Tuning a minibinder against a bacterial DUF1285 protein

The target, a bacterial DUF1285 domain-containing protein or one domain of it, has this sequence: MKPGDHPDFYRLAPPPGASRESTIRLDKEGRFWHDGERVEHQAMEQALRSWVASHPDDGRPILTNGYDWCYFQVDDAPLFVSALHVSGDAATLVLFDGTEEALDPAVLSLGVDGVVYARVRGGKLEARFSRHAQTQLEPLLVNAEPPTLALGGREVVLPARTASGSGERTTHRPTG

The starting binder, 77 residues long, has this one: MSYVDIDELFEFLFENAELFLYQVQKILDYFPERGPGPYDIDDEEDRELFSDFLDWLRDELGVDDDVIDELREKYLD

Structure prediction before any mutation:
């Protein structure tokens, strides 16, 4: 059992020599940066993707590997939809860490730039659709104005994602 | 030619070394360009560079000897 399985893990002081802050940044295109340098190594990027979560008290994006956790900077969305698999009346979101979630059209929204976003992880985090995932979504769009998606015999109008640009907060700021 | 499988290496390391995230950040700093490798184990220089990285993990990050020994056996044996 990892330390991260304990209910108080995210409230403990950091280990000696550790910080709850980091210089890791996830940009709008899904690239990781550390101290202003691109993290280009595939295995390291995949690990970072797999560690994205939300802090249980403040909802802010964190990296957590089960032994330690830290905050990191998120420029737009903390997760990404890398693919959408449609099968009959159902569809599955594939996130950039390789995990899957059933698509509920009610969690989708449309950004001002035409990019689709999904609330995932029980609504705790937002995922930005990749161009590939948007292409896979296109057959489900039955109307452009208003933008309307049809799945499982239902039609859902996609609401606008927040009207403001960059810097929109996705979590509540913690006090203390 | 016998190259270290870098993806396999880091999967093993991140799964078994119980790293704190400040240590992960130090690993990112160790490879200031495009990341580790490639390491051709049949090449003496690459073999030395890879061995130096494993020594650094043990000596500077405190990764358990068990983990380092397993990596040495797997790739440098």
């Amino acid at each position: 059992m990892k330390p991260g399985d304990h209910p108080d893990f995210y409230r403990l002081a950091p280990p000696p020599g550790a910080s709850r802050e980091s210089t890791i940044r996830l940009d709008k295109e899904g690239r990781f940066w550390h101290d202003g340098e691109r993290v280009e190594h595939q295995a390291m990027e995949q690990a970072l993707r797999s560690w994205v979560a939300s802090h249980p008290d403040d909802g802010r994006p964190i990296l957590t590997n089960g032994y330690d956790w830290c905050y990191f900077q998120v420029d737009d969305a903390p997760l990404f939809v890398s693919a959408l698999h449609v099968s009959g009346d159902a569809a599955t979101l594939v996130l950039f860490d390789g995990t899957e979630e059933a698509l509920d059209p009610a969690v989708l929204s449309l950004g001002v730039d035409g990019v689709v976003y999904a609330r995932v992880r029980g609504g705790k985090l937002e995922a930005r659709f990749s161009r590939h995932a948007q292409t896979q979504l296109e057959p489900l769009l039955v109307n452009a104005e208003p933008p309307t998606l049809a799945l499982g015999g239902r039609e859902v109008v996609l609401p606008a994602r927040t009207a403001s640009g960059s810097g929109e907060r996705t979590t509540h700021r913690p006090t203390g | 030619m016998s190259y270290v499988d870098i993806d396999e290496l880091f999967e093993f390391l991140f799964e078994n070394a119980e790293l704190f995230l400040y240590q992960v950040q130090k690993i990112l700093d160790y490879f200031p360009e495009r990341g580790p490798g490639p390491y051709d184990i049949d090449d003496e220089e690459d073999r030395e560079l890879f061995s130096d990285f494993l020594d650094w993990l043990r000596d500077e990050l405190g990764v358990d000897d068990d983990v380092i020994d397993e990596l040495r056996e797997k790739y440098l044996d």

The site centers on a hydrophobic patch formed by the target's helical residues Met44, Ala47 and Trp51. Around it lie the target's His41 to Ala43, a loop running from Asn65 to Cys70, and a more polar region including Thr23, His34 and Asp35. The binder meets it mainly with its first two helices and the loop between them. All structures here are predicted, and every change in binding is a computer model's judgment of them, not a measurement.

Each mutant is compared with the reference, the best design so far, which at first is the starting binder. Swaps always refer to binder positions.

The mutant D7Y, F14Y, E15V scores far below the reference. In the reference's first helix, Asp7 rests against target Ala43, Phe14 covers target Met44, Ala47 and Trp51, and Glu15 only grazes target Tyr67. The mutant cannot be placed reliably, so its contacts are unknown. A hydroxyl at position 14 may be costly to bury, but the swaps cannot be separated.

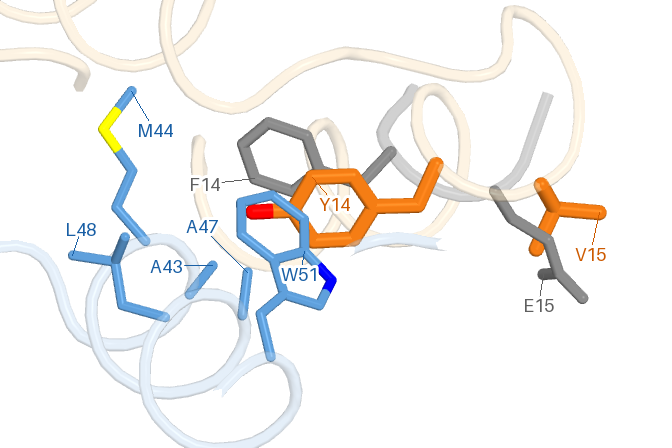
F14Y and E15V, overlaid on the earlier pose near target Met44, Ala47 and Trp51, with old side chains gray, new ones orange and target residues blue. In every panel, a dashed line is a polar contact in that particular model; a bond that most other predictions lack is treated as absent in the text.

The mutant L21I, V24I, P32R ranks better. All three swaps lie in the second helix. Ile21 keeps leucine's contacts with target Trp51, Asn65, Asp68 and Cys70, including a backbone hydrogen bond to Asp68, but gives up Leu63 and Trp69. Ile24, one carbon larger than valine, reaches target Met44 as well as Trp51. Where proline hardly met target Glu37, Arg32 lies against it and forms a salt bridge with target Asp35. Binder Asp7 also gains hydrogen bonds to the target backbone at Gln42 and Ala43. Fuller hydrophobic packing and complementary charge may both contribute. This becomes the reference, carrying all three swaps forward.

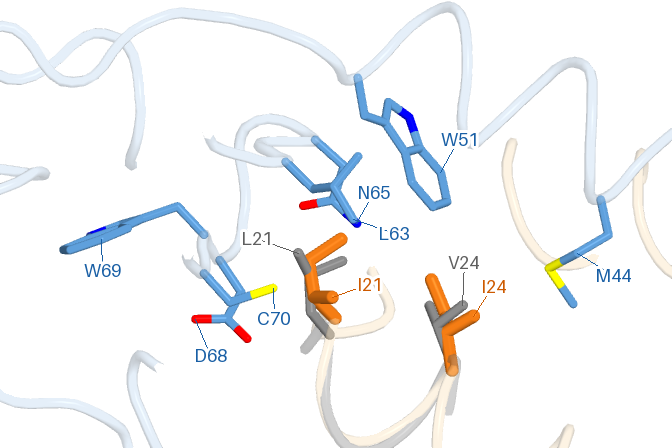
L21I and V24I among target Met44, Trp51, Asn65, Asp68 and Cys70.

The combination I6F, E18W, R32L is predicted to be very harmful. Phe6 touches target His41 as isoleucine did, and Trp18, in the connecting loop, adds a hydrogen bond to its existing partner, target Tyr67. Leu32 stays against target Glu37 but cannot keep the salt bridge, and binder Asp7 loses hold of target Gln42. These polar losses may matter, though no single swap can be blamed.

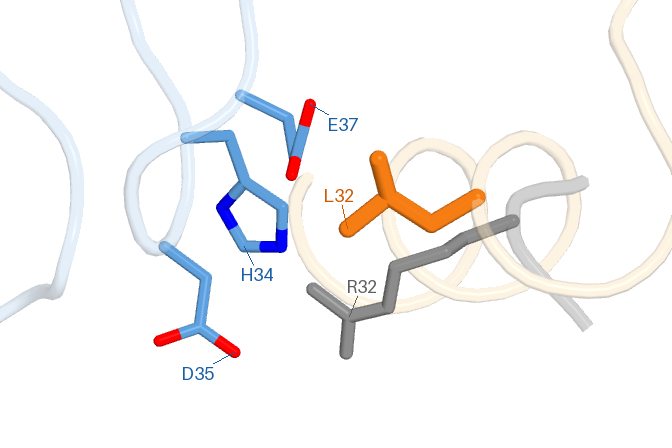
R32L beside target His34, Asp35 and Glu37.

On its own, Q25D ranks far worse. From the second helix, Gln25 lies along target Ser22, Ile24 and His34 and hydrogen bonds to the backbone of target Thr23. Asp25 is left with only His34, to which it hydrogen bonds, while binder Asp29 loses its own bond to that histidine. Aspartate is shorter and has no amide to donate a hydrogen bond, which likely explains the drop.

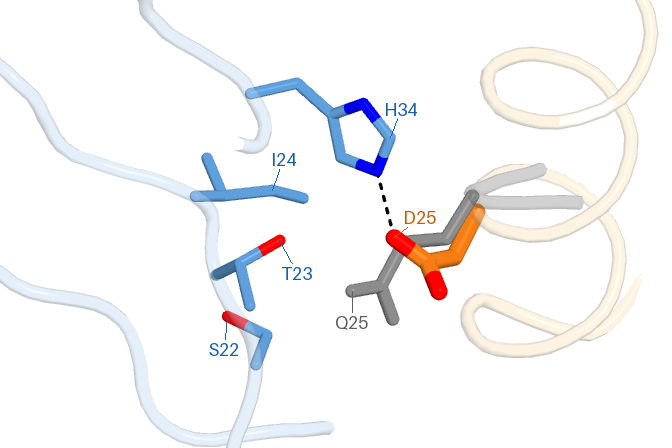
Q25D with target Ser22, Thr23, Ile24 and His34.

The single swap F14M is computed to be unfavorable. Met14 touches the same target residues as Phe14, namely Met44, Ala47 and Trp51, so the contacts do not explain the result. A broad, rigid ring may simply cover this patch better than a flexible chain.

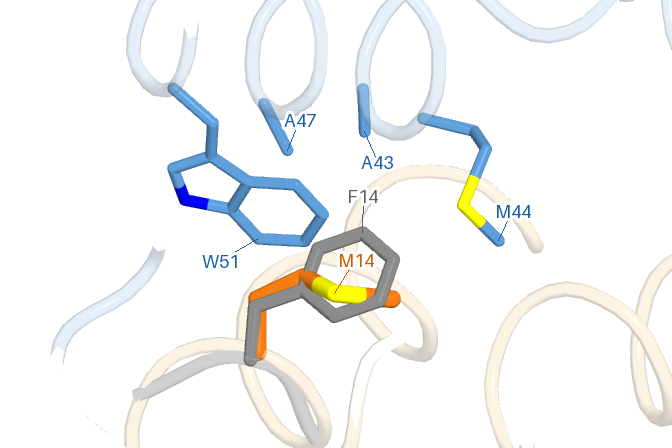
F14M facing target Met44, Ala47 and Trp51.

Together, L19V, F20R and I21Y are predicted to be highly damaging. In the loop, Val19 keeps the backbone hydrogen bond to target Asn65, and Arg20 trades contact with target Pro15 for a bond to the backbone of target Tyr67. Tyr21 loses target Trp51, Asn65 and Asp68, touching only target Ile24 and Cys70, and binder Gln25 loses some contacts too. The ring may be too bulky for the space that isoleucine fills.

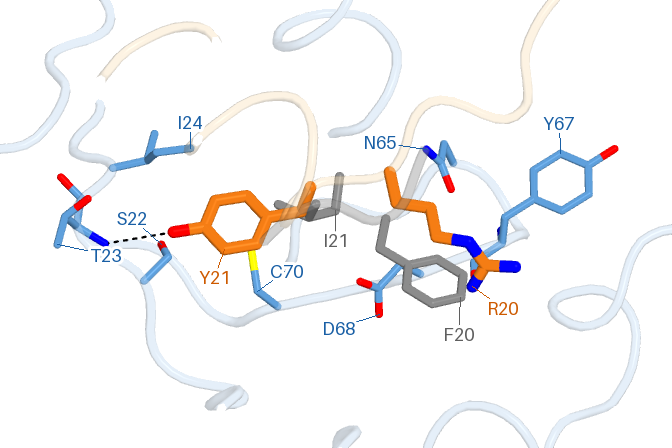
I21Y and F20R near target Ile24, Asn65, Tyr67, Asp68 and Cys70.

The mutant F10M, E18Q, I24L scores about level with the reference, which stays. Met10 in the first helix keeps target Met44 but drops His41, and Gln18 still lies against target Tyr67. Leu24 adds target Leu48 to Met44 and Trp51. These conservative swaps may each be mild, or gains and losses may cancel.

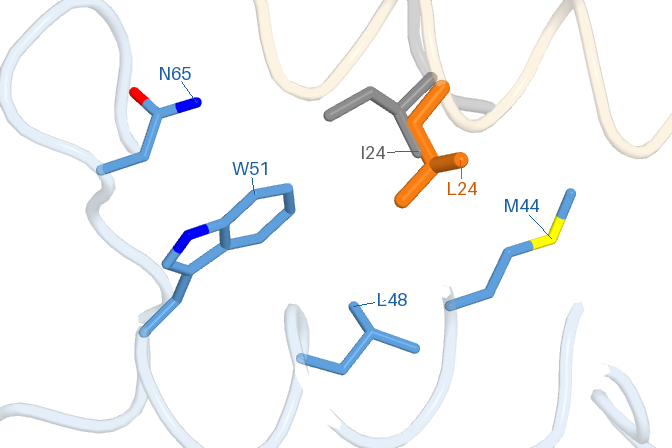
I24L with target Met44, Leu48, Trp51 and Asn65.

With I21R, R32Y and P36A, the design ranks far worse, and no dependable pose emerges. The swaps remove Ile21 from beside target Trp51, Arg32 from its salt bridge, and a loop proline from target His41. Putting a long, charged side chain into the largely hydrophobic space at position 21 is a plausible cause, but an unproven one.

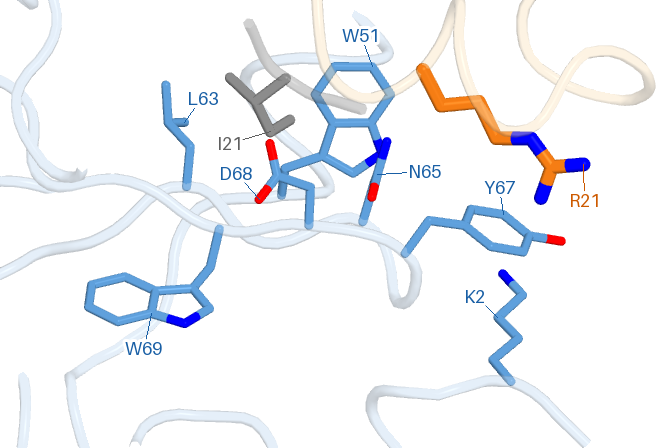
I21R, overlaid on the earlier pose near target Trp51, Leu63, Asn65 and Asp68.

The swap D7E scores below the reference. Like aspartate, Glu7 hydrogen bonds to the backbone of target Gln42 and Ala43, while its packing shifts from Ala43 toward His41. An acidic side chain suits exposed backbone NH groups near the start of a helix. Since both bonds survive, the extra length and flexibility may be the cost.

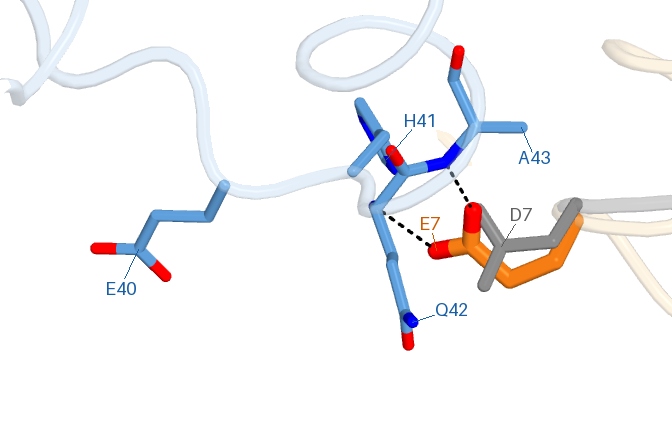
D7E beside target His41, Gln42 and Ala43.

The mutant D7S, E11D, I21S is computed to be strongly unfavorable, and its position on the target is uncertain. Glu11 in the first helix only brushed target Ala43 and Gln46. Shrinking the other two residues probably matters more, since it removes the carboxylate that binds the target backbone and the hydrophobic bulk against target Trp51.

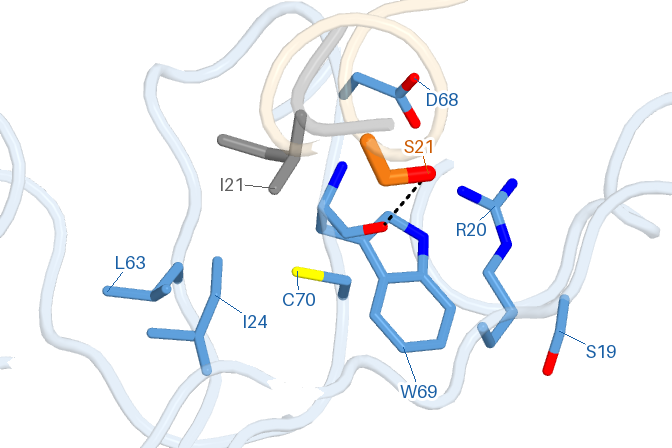
I21S near target Ile24, Leu63, Asp68, Trp69 and Cys70.

Alone, L28E is predicted to be harmful. Leu28 in the second helix lies against target His34 and Met44. Glu28 keeps both and adds a hydrogen bond to His34, but binder Gln25 loses target Ser22 and its bond to Thr23. The new bonds around the histidine apparently cannot pay for that disturbance and for a charge beside methionine.

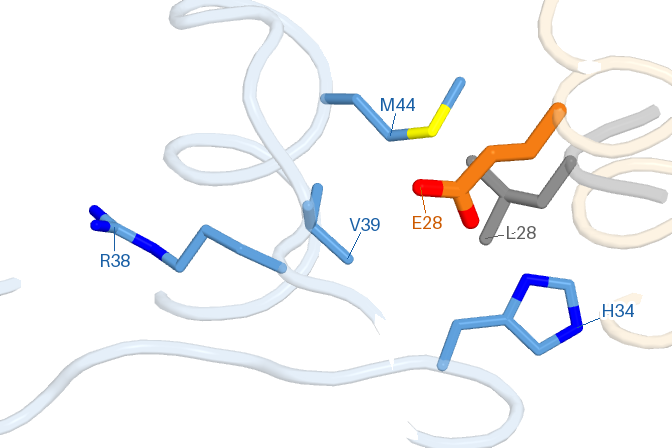
L28E with target His34, Val39 and Met44.

The swap D29S is predicted to be helpful. Asp29, also in the second helix, hydrogen bonded to target His34 but sat close to the negative charge of target Asp35. Ser29 scarcely touches either, and binder Arg32 now bonds to His34. Binder Gln25 loses its backbone bond to that histidine, and binder Pro36 leaves target His41. Relief from charge repulsion plausibly outweighs these losses. Ser29 is kept, and this mutant becomes the reference.

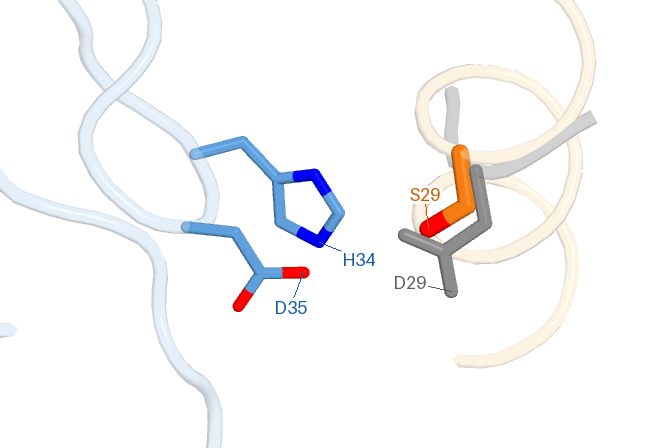
D29S next to target His34 and Asp35.

The set E18R, F20Y, R32S is predicted to be tolerated, with no real gain, and is not adopted. Arg18 still meets target Tyr67, and Tyr20 keeps target Pro15, Tyr67 and Asp68. Ser32 gives up target His34 and the Asp35 salt bridge for a hydrogen bond to target Glu37. The salt bridge therefore looks dispensable, at least alongside these other swaps.

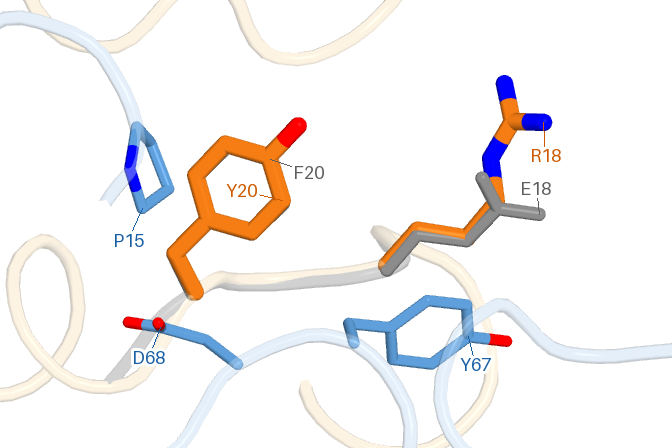
F20Y and E18R with target Pro15, Tyr67 and Asp68.

By itself, F20D is predicted to be harmless, though no better, so the reference stands. Asp20 loses target Pro15 and brings a like charge near target Asp68, while binder Ile21 lets go of target Asn65 and Asp68. Binder Tyr22 picks up target Pro15 and a bond to the backbone of target Ser19, which may compensate. Unlike position 29, this loop position seems able to accommodate an acid facing an acid.

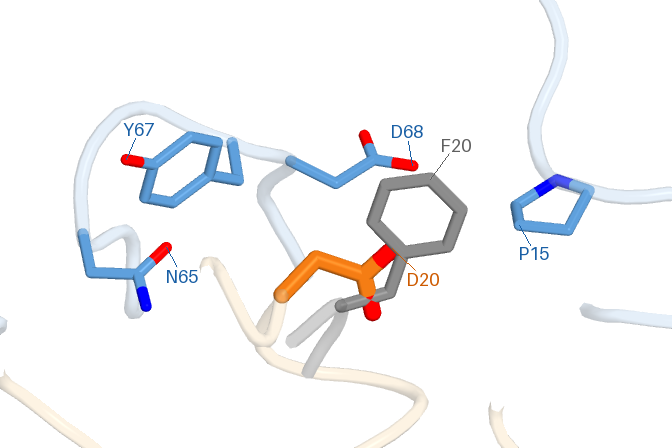
F20D near target Pro15, Asn65, Tyr67 and Asp68.

The mutant Q23E, Q25D, Y39W scores far below the reference. Binder positions 23, in the second helix, and 39, in a loop, have no lasting target contact before or after. Asp25 again keeps only target His34, making it the likely cause given its earlier result alone.

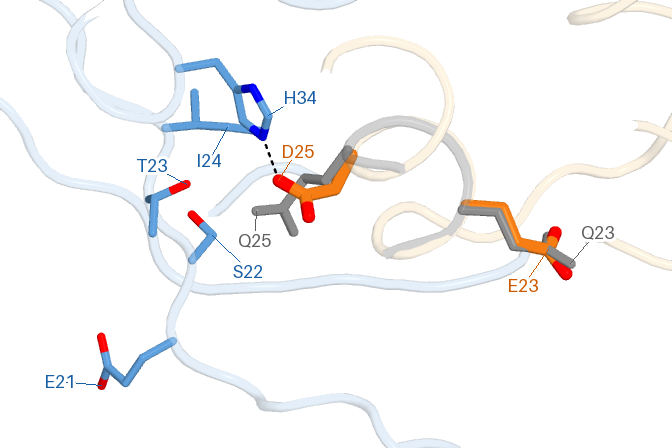
Q25D and Q23E near target Ser22, Thr23, Ile24 and His34.

The combination E18L, I24M, R32K ranks far worse. Leu18 leaves target Tyr67, and Lys32 loses target His34 and the salt bridge, bonding instead to the backbone of target Asp35. Met24 reaches the same target residues as Leu24 did, but binder Phe14 loses target Trp51, and binder Phe10 and Ile21 each lose a partner. The central packing may be disturbed, though the responsible swap is unclear.

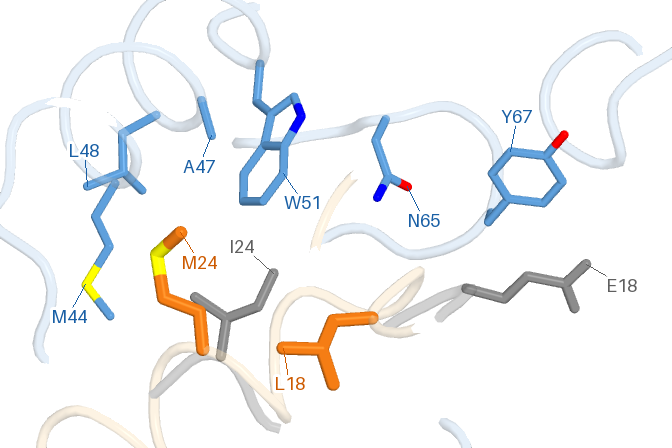
I24M and E18L with target Met44, Leu48, Trp51 and Tyr67.

Tried alone on the reference containing Ser29, Q25D is again predicted to be very damaging. Asp25 bonds to target His34 but loses target Ser22, Thr23 and Ile24. With Asp29 already gone, competition between the two aspartates cannot be the explanation, which points to the loss of glutamine's own contacts.

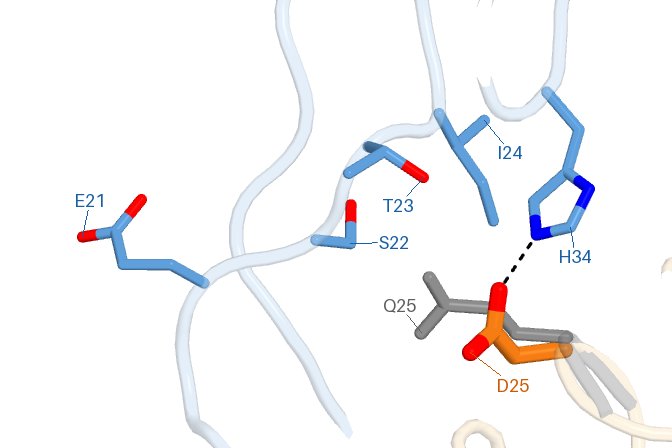
Q25D beside target Ser22, Thr23, Ile24 and His34.

The best design overall carries L21I, V24I, D29S and P32R. It ranks far better than the start and has a confidently predicted interface. Its sequence is: MSYVDIDELFEFLFENAELFIYQIQKILSYFRERGPGPYDIDDEEDRELFSDFLDWLRDELGVDDDVIDELREKYLD

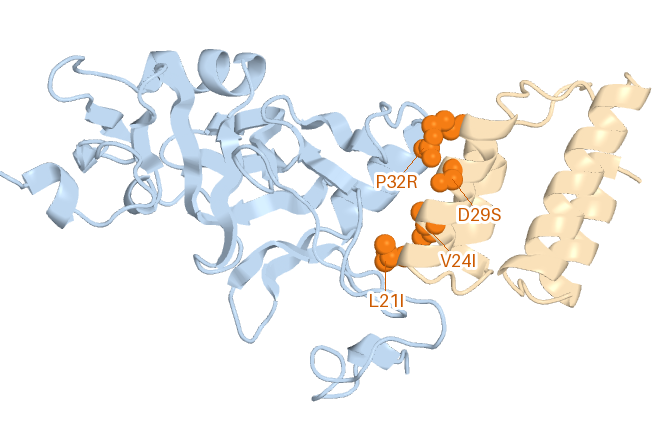
The final complex, with the target pale blue, the binder pale orange and side chains that differ from the start as orange spheres.

The predictions favor a hydrophobic center over target Met44 and Trp51, made from binder Phe14, Ile21, Ile24 and Leu28 with Phe10 alongside. They prefer phenylalanine to methionine at 14 and leucine to glutamate at 28. Positions 21 and 24 appear to suit branched aliphatic residues. Every mutant with tyrosine, arginine or serine at 21 scores poorly, although each carries other swaps too.

Around that center, the predictions favor polar side chains of the right reach: Asp7 for the backbone of target Gln42 and Ala43, and especially Gln25 for the region around target Thr23. Near target Asp35, they prefer a small neutral residue at 29, while arginine at 32 fits without appearing essential. Loop positions 18 and 20 look more permissive. The changes they most clearly discourage are aspartate at 25 or 29, glutamate at 7 or 28, and replacing the ring at 14 with methionine.